# Changing a minibinder against 3-hydroxybutyryl-CoA dehydratase

The target is 3-hydroxybutyryl-CoA dehydratase from Pseudomonadota, possibly a single domain of it.

Target sequence: MEKSFITDDLRKRVGSELGRAEYEIEKGRIRSLADATLDDNPLYQDGEVARGSRYGGMIAPPAIVWPIIPPQMDWYVTQYDFPLKRLLNAGFEQELFEPVRPGDRLTGVVTLAELEEKEGRIGHMVFFHFDVVWTNQRDQKVMSLRQSFIKY

Starting minibinder: MKIRVESSNGVDAQIMIELHAREARDVLDGDTTGDVYTVDYTLPPDPDDPDETVTVRVTIEPD

The predicted pose of the binder on its target:
């Protein structure tokens, strides 16, 4: 007997906003991230290379998305009571639009974008696909992320 | 531009973040409108599970 683990209530959440958070991007946070990932790209430092670049100054690395994901995504990954208890990170896709600069104020919005249910090598799986879209203080999109998890 | 990171099995999120950062570092230099670019990594086996091989694929898709 096959049954779906995706309830009507959960399915109705698809496409809806799960939450949002606002973050101010500081120069020190950019440097801390670059140091933690051993990334010596001079674009991530406040110096002459960054000032002479097409960006005209220091920018944040693409990995800046990770410390600024709104916490509501984590709730669905780790706290939401779901029948399948095992968890895998199924990868992610980031898209870059506008550069992120020190002093930017970013609003990130998390959406439950898609649910998939299928059978695979590890058995029965439910994929949770989350979208996060960040906009800056000028209402420009700067980045988006699709993060996928498997419950199994 | 898109940066995609995939693994053959589940892998620690920290490792995926580190590989993402490694491959993304040159993208923002801004002088490439080139082809789709893919790098595969084979991770060292876990000493506690030496037979399991995990691969991570990072794909860069320029605008």
């Amino acid at each position: 007997m096959e049954k779906s683990f995706i309830t009507d209530d959960l399915r109705k959440r698809v496409g809806s906003e799960l939450g949002r958070a606002e973050y101010e991007i500081e120069k020190g946070r950019i440097r801390s991230l670059a140091d933690a990932t051993l990334d010596d790209n001079p674009l991530y430092q406040d110096g002459e290379v960054a000032r002479g670049s097409r960006y005209g100054g220091m920018i944040a690395p693409p990995a800046i998305v990770w410390p600024i994901i709104p916490p509501q995504m984590d709730w669905y990954v780790t706290q939401y009571d779901f029948p399948l208890k095992r968890l895998l990170n199924a990868g992610f896709e980031q898209e870059l639009f506008e550069p992120v600069r020190p002093g930017d104020r970013l609003t990130g919005v998390v959406t439950l974008a898609e649910l998939e249910e299928k059978e695979g090598r590890i058995g029965h799986m439910v994929f949770f696909h989350f979208d996060v879209v960040w906009t800056n203080q000028r209402d420009q999109k700067v980045m988006s992320l699709r993060q996928s998890f498997i419950k199994y | 531009m898109k940066i995609r990171v995939e693994s053959s099995n589940g892998v620690d999120a920290q490792i995926m973040i580190e590989l993402h950062a490694r491959e993304a570092r040159d993208v923002l230099d801004g002088d490439t409108t080139g082809d789709v670019y893919t790098v595969d990594y084979t991770l060292p086996p876990d000493p506690d599970d030496p037979d399991e091989t995990v691969t991570v694929r990072v794909t860069i898709e320029p605008d």

The structures and binding effects described here may be plausible, but all are computed and none is measured.

## 1. Does N9D improve the design's predicted binding?

No, it makes it worse. The binder's N9 sits in a loop and only grazes the target's R121. Aspartate might seem a natural partner for arginine, but the variant cannot be placed on the target with confidence, and so faint an original contact does not explain why. The starting design stays.

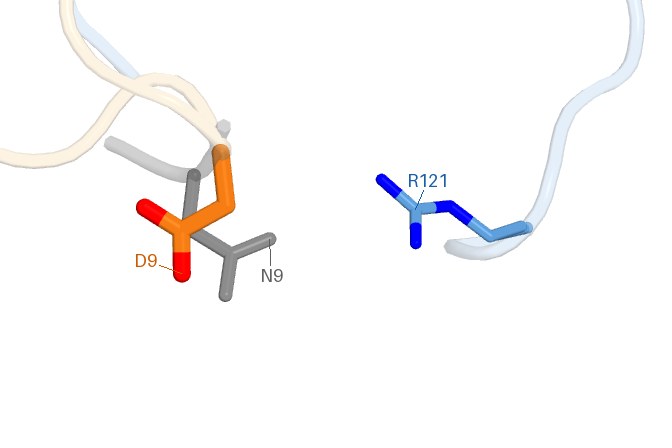
N9D laid onto the earlier design's pose near the target's R121, with the old side chain in gray, the new one in orange and target residues in blue. In every panel, a dashed line is a polar contact in that particular model; the text counts only contacts that most of the models share.

## 2. Is the M16E variant worth pursuing for binding?

No, it is predicted to bind worse. M16, on the binder's helix, rests against N89 in a target strand. Glutamate replaces that flexible, nonpolar side chain with a charge, which may be costly to shield from water at the interface. No reliable pose emerges, and the methionine stays.

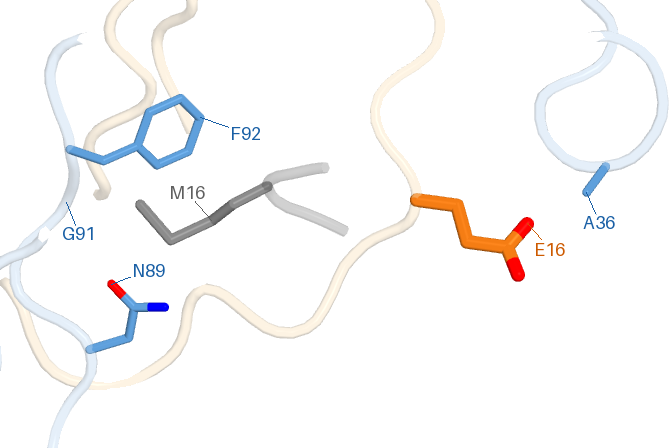
M16E laid onto the earlier design's pose, with the target's A36, N89, G91 and F92.

## 3. Would the I3S variant be a stronger or a weaker candidate?

Weaker, the prediction suggests. I3 lies in the binder's first strand, which pairs with a target strand, and its backbone hydrogen-bonds to the target's Q94. Serine has the same backbone groups, yet the variant's placement is uncertain. Isoleucine's branched, nonpolar side chain favors strands and may help hold this one in shape, so the design keeps it.

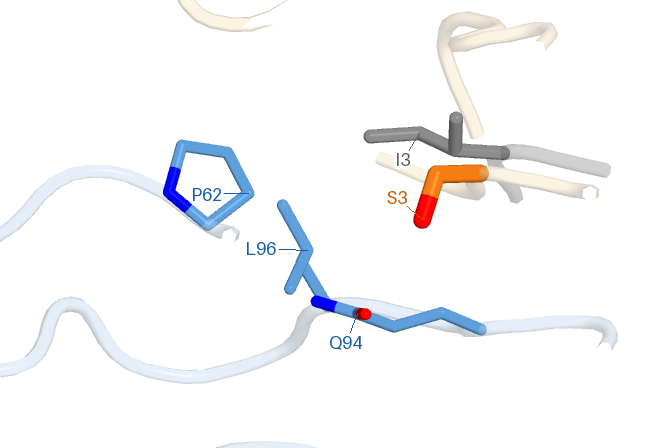
I3S beside the target's P62, Q94 and L96.

## 4. Is R4Q+D26Q tolerated without loss of predicted affinity?

No, modelled affinity drops. The binder's R4, also in the first strand, lies against the target's E93 and forms a salt bridge with it, while D26 on the binder's helix has no lasting contact. Neutral glutamine cannot replace the arginine's charge, which makes R4Q the likelier culprit. But the changes come together and yield no dependable pose, so the blame is unsettled. Neither is kept.

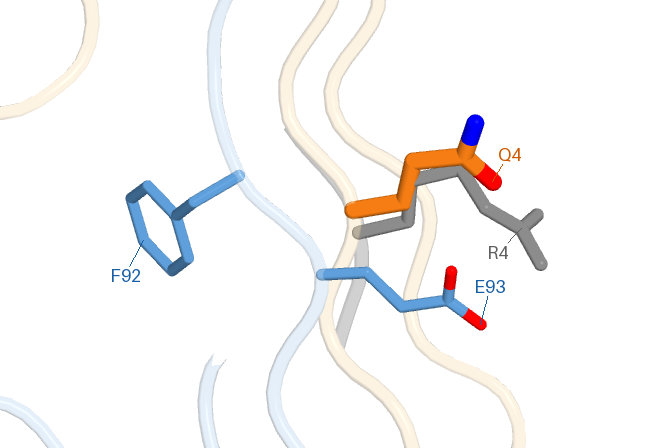
R4Q beside the target's F92 and E93.

## 5. Does the R25K variant outperform the best design so far?

No, it is predicted to underperform. From the binder's helix, R25 forms salt bridges with D39 and D40 in a target loop. Lysine keeps the positive charge, but the binding pose becomes uncertain. Arginine's longer reach and broad, flat tip probably suit these neighboring aspartates better. The starting design remains in place.

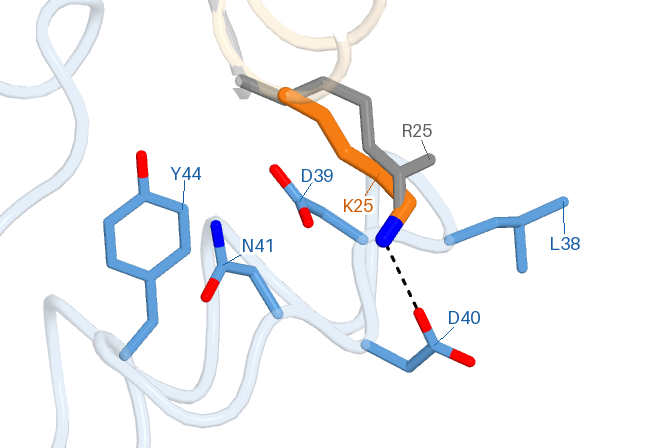
R25K with the target's L38, D39, D40, N41 and Y44.

## 6. Does H20M+D29N make this a better binder?

Yes, a far better one in the prediction. The binder's H20 nestles against the target's P62, A63 and F92 and hydrogen-bonds to Q94. Methionine gives up that bond but touches all of these residues, and its pliable side chain plausibly suits the largely nonpolar patch.

Farther along the helix, D29 only skims the target's N41, L43 and R54, whereas N29 hydrogen-bonds to N41. The change also removes a negative charge near the target's acidic loop. Elsewhere, the binder's K2 gains contact with the target's E93, I17 reaches F92, and V27 makes a backbone hydrogen bond to R54, while A24 slips away from P62. The credit cannot be divided between the changes, and both carry forward.

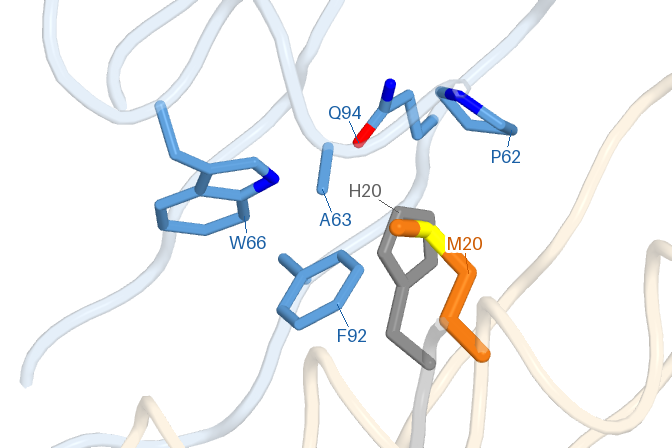
H20M among the target's P62, A63, W66, F92 and Q94.

## 7. Is the I3R+N29D variant worth pursuing for binding?

No, its predicted binding is far worse than that of the best design so far, and it has no trustworthy pose. I3R puts a long, charged side chain where the binder's strand pairs with the target's Q94. N29D restores the negative charge at the position that hydrogen-bonds to the target's N41. Either could be responsible, and both are dropped.

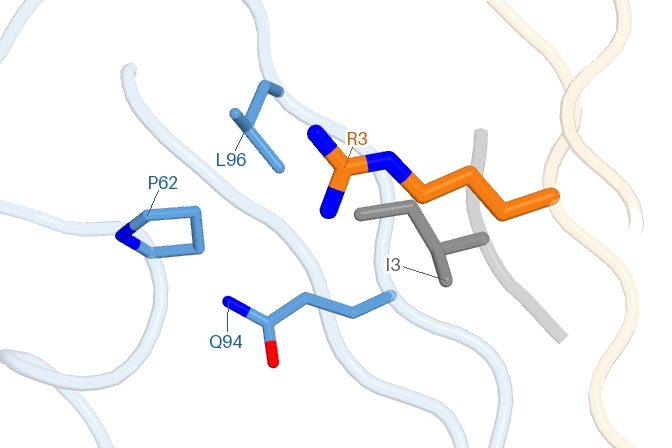
I3R laid onto the earlier design's pose, near the target's P62, Q94 and L96.

## 8. Would the K2R+M20A variant be a stronger or a weaker candidate?

Neither, as its predicted binding is about the same. The binder's K2 lies against the target's E93 and E95, and arginine forms salt bridges with both. Meanwhile, shrinking M20 to alanine gives up the target's P62, A63 and Q94, leaving only F92.

The binder's Q14 gains a hydrogen bond to the backbone of the target's A36, but I17 loses F92 and R25 loses its bridge to D39. Better charge pairing may offset poorer packing, or neither change may matter much. The design keeps K2 and M20.

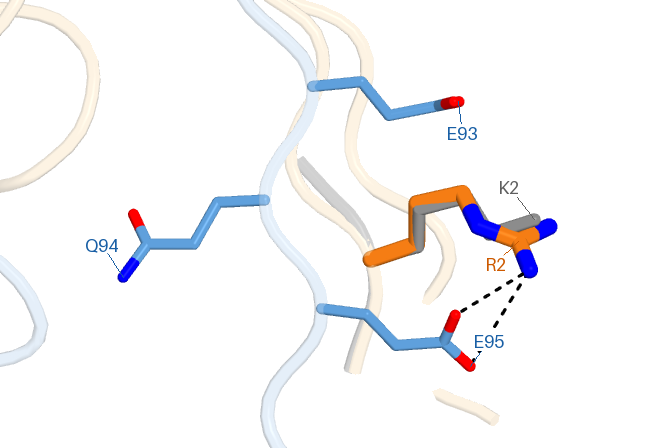
K2R beside the target's E93, Q94 and E95.

## 9. Is M1N+Q14Y tolerated without loss of predicted affinity?

No, the computed loss is large. M1 begins the binder's first strand with a backbone hydrogen bond to the target's L96, and Q14 on the helix just brushes the target's T37. Asparagine may be a poor neighbor for leucine, or tyrosine may be too bulky for its spot. Without a credible pose the cause stays open, and both changes are discarded.

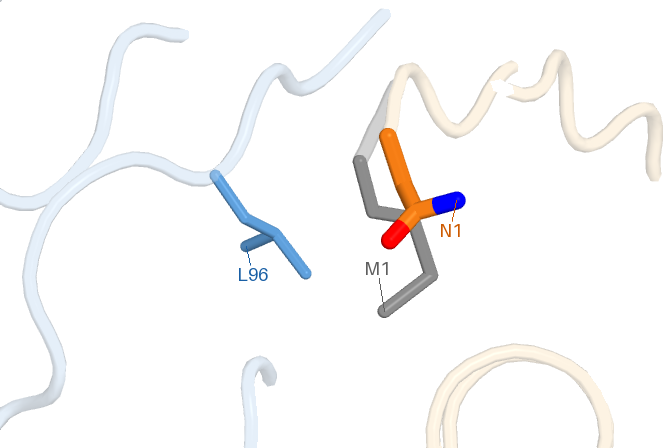
M1N next to the target's L96.

## 10. Does the R4E+E52A variant outperform the best design so far?

No, it falls short in predicted binding. R4E replaces the binder's salt bridge to the target's E93 with a negative charge close to that same glutamate. E52A, in a binder loop, removes only a glancing contact with the target's R121. Repulsion at position 4 is the more natural explanation, though this variant does not isolate it. Neither change stays.

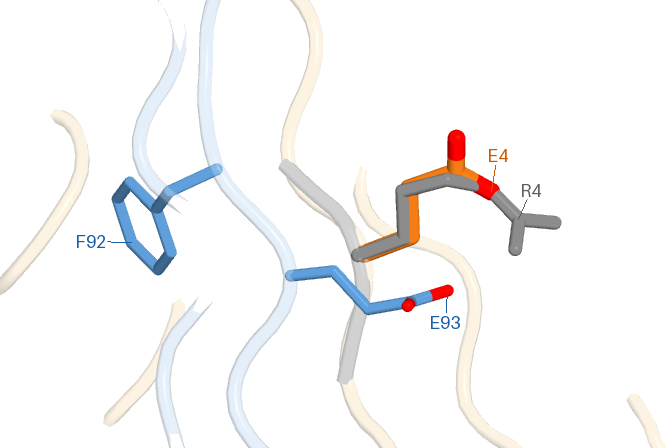
R4E beside the target's F92 and E93.

## 11. Does S7P make this a better binder?

Yes, it is predicted to bind far better. S7, in the binder's first strand, hardly reaches the target's N89. Proline settles against the target's A90 and G91, and the binder's M16 gains contact with F92.

Proline often disrupts strands, but here it sits beyond the stretch that pairs with the target. Its ring probably fits the flat surface left by small alanine and glycine residues, and may also stiffen the binder's backbone. S7P joins H20M+D29N in the best design so far.

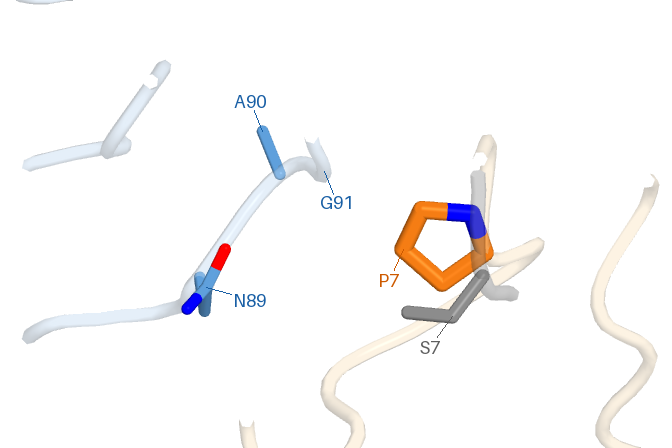
S7P against the target's N89, A90 and G91.

## 12. Is the P7L+A24L variant worth pursuing for binding?

No, it is expected to bind far worse. Leucine at binder position 7 still touches the target's A90 and G91. On the helix, leucine at 24 presses against the target's P62, which alanine scarcely reaches, and the binder's I3 also gains contact with L96.

However, the binder's R4 no longer packs against the target's E93, M16 loses G91, and I17 loses F92. The added bulk may shift the helix, or losing proline may loosen the strand. P7 and A24 both stay.

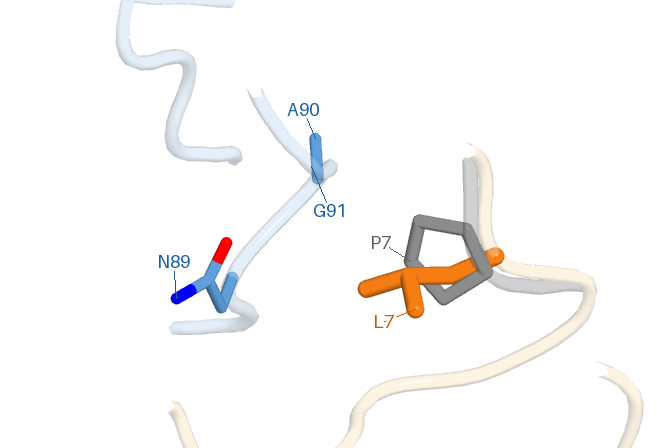
P7L against the target's N89, A90 and G91.

## 13. Would N9D make the current design a stronger or a weaker candidate?

Neither, since the two seem equivalent in predicted binding. The binder's N9 now grazes the target's L88, N89 and R121, while aspartate grazes only L88 and forms no salt bridge. The same change hurts the starting design, so its effect depends on context. Perhaps the improved interface absorbs a small disturbance at its edge. N9 stays.

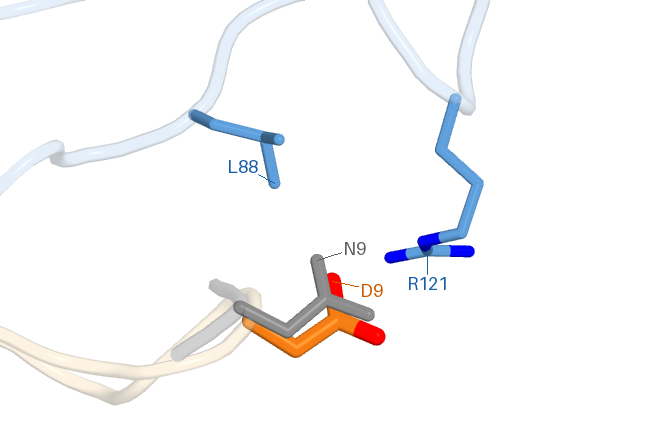
N9D near the target's L88 and R121.

## 14. Is R25L+L28F tolerated without loss of predicted affinity?

No, modelled affinity falls sharply. The binder's R25 forms salt bridges to the target's D39 and D40 and leans on N41, and leucine trades all that for contact with P62. The binder's L28 touches P62 and makes backbone hydrogen bonds to the target's R54 and Y55, but phenylalanine holds no steady contact.

The binder's V27 and N29 also lose their hydrogen bonds, and M16 loses the target's G91. This end of the helix seems to lose its polar anchoring, whichever change is more responsible. Both are dropped.

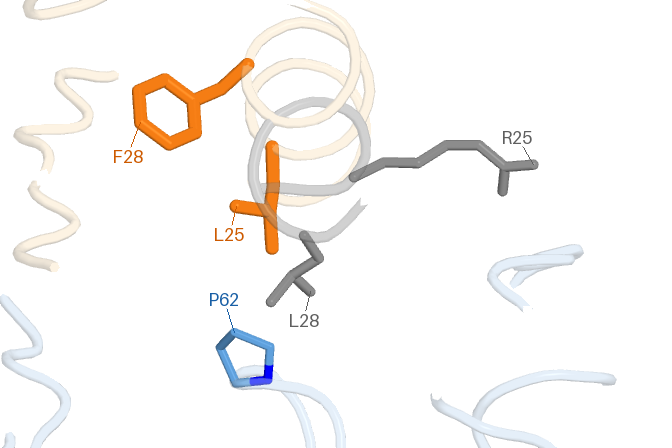
R25L+L28F near the target's P62, with the old binder laid onto the new pose.

## 15. Does the G10F+V11Q variant outperform the best design so far?

No, its predicted binding is far weaker. In the binder's loop, G10 skims the target's L88 and V11 skims N89, and their replacements both just brush N89. These contacts do not explain the loss. Glycine can adopt backbone shapes that other residues resist, so the loop itself may be strained. It keeps G10 and V11.

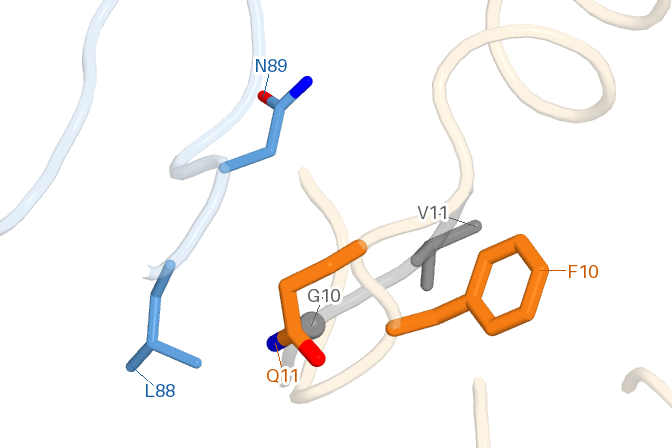
G10F+V11Q near the target's L88 and N89.

## 16. Does I17V+E52L make this a better binder?

No, the prediction is about the same. I17 on the binder's helix touches the target's W66 and F92. Valine is smaller but similarly branched and nonpolar, and it keeps those contacts while adding A63, which probably explains the tolerance. Loop position 52 of the binder has no lasting target contact as either glutamate or leucine. Neither change is adopted.

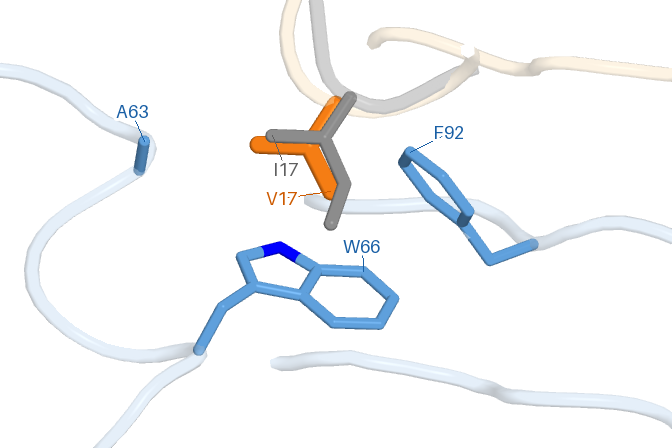
I17V among the target's A63, W66 and F92.

## 17. Is the R4Y+M20S variant worth pursuing for binding?

No, it is predicted to bind far worse, and its placement is unreliable. Tyrosine cannot supply the salt bridge that the binder's R4 makes with the target's E93. Serine puts a small, polar group where M20 meets the target's P62, F92 and Q94. Alanine at 20 is tolerated alongside K2R, so lost size alone may not be the cause. Both changes are set aside.

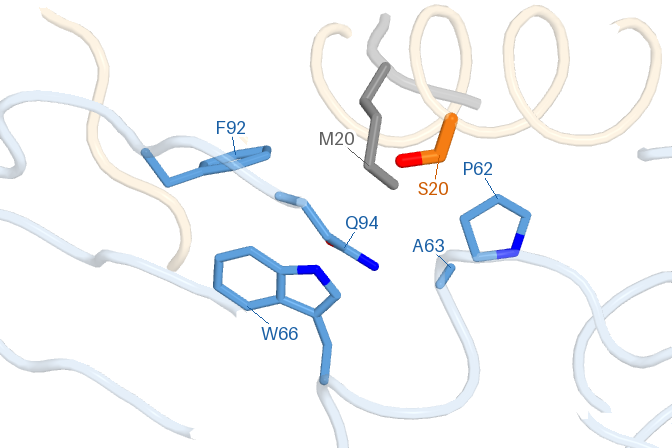
M20S laid onto the earlier design's pose, with the target's P62, A63, W66, F92 and Q94.

## 18. Would the P7A variant be a stronger or a weaker candidate?

Much weaker, according to the prediction. The binder's P7 lies against the target's A90 and G91, whereas alanine makes no steady contact. As a lone change, this shows that proline itself matters, probably through the reach of its ring, its backbone rigidity, or both. P7 stays.

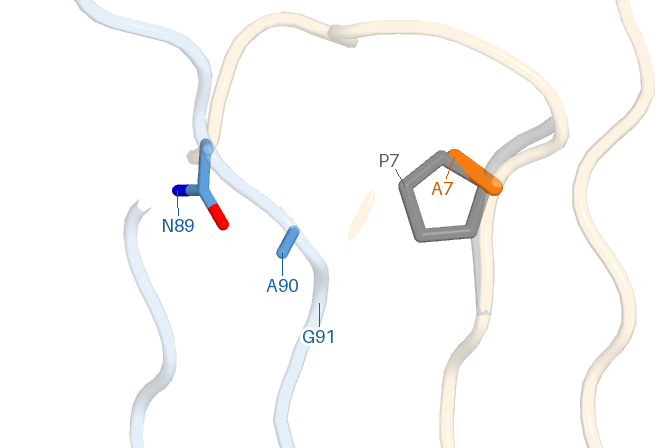
P7A beside the target's N89, A90 and G91.

## What this target wants from a binder

The best design overall carries S7P+H20M+D29N. It is predicted to bind far better than the starting design, with a confidently modelled interface.

Final minibinder: MKIRVEPSNGVDAQIMIELMAREARDVLNGDTTGDVYTVDYTLPPDPDDPDETVTVRVTIEPD

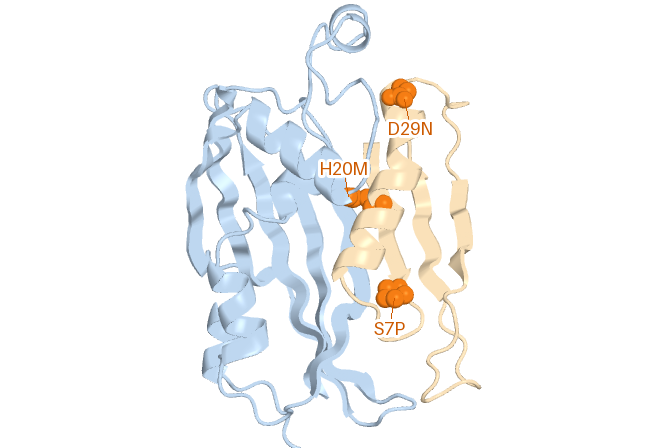
The whole final complex, with the target in pale blue, the binder in pale orange and side chains that differ from the start as orange spheres.

The predictions favor a binder strand whose positions 1, 3 and 5 pair backbone to backbone with the target's L96, Q94 and F92. Isoleucine suits position 3, and positive side chains at 2 and 4 complement the target's E93 and E95. Every variant that replaces R4 fares worse, though each also carries another change. The clearest single gain is proline at 7, against the target's A90 and G91.

On the binder's helix, they favor nonpolar side chains around the target's P62, W66 and F92: methionine at 16, isoleucine or valine at 17, and methionine at 20, where alanine also passes alongside K2R. Farther along, the favored design has arginine at 25 for the target's D39 and D40, leucine at 28 against P62, and asparagine at 29 for N41. The backbone of positions 27 and 28 adds hydrogen bonds to the target's loop at R54 and Y55.

The predictions argue against serine at binder position 3, alanine at 7, glutamate at 16 and even lysine at 25. With less certainty, because the changes come in pairs, they also discourage a negative charge at 4 or 29 and extra bulk at 10, 14, 24 or 28.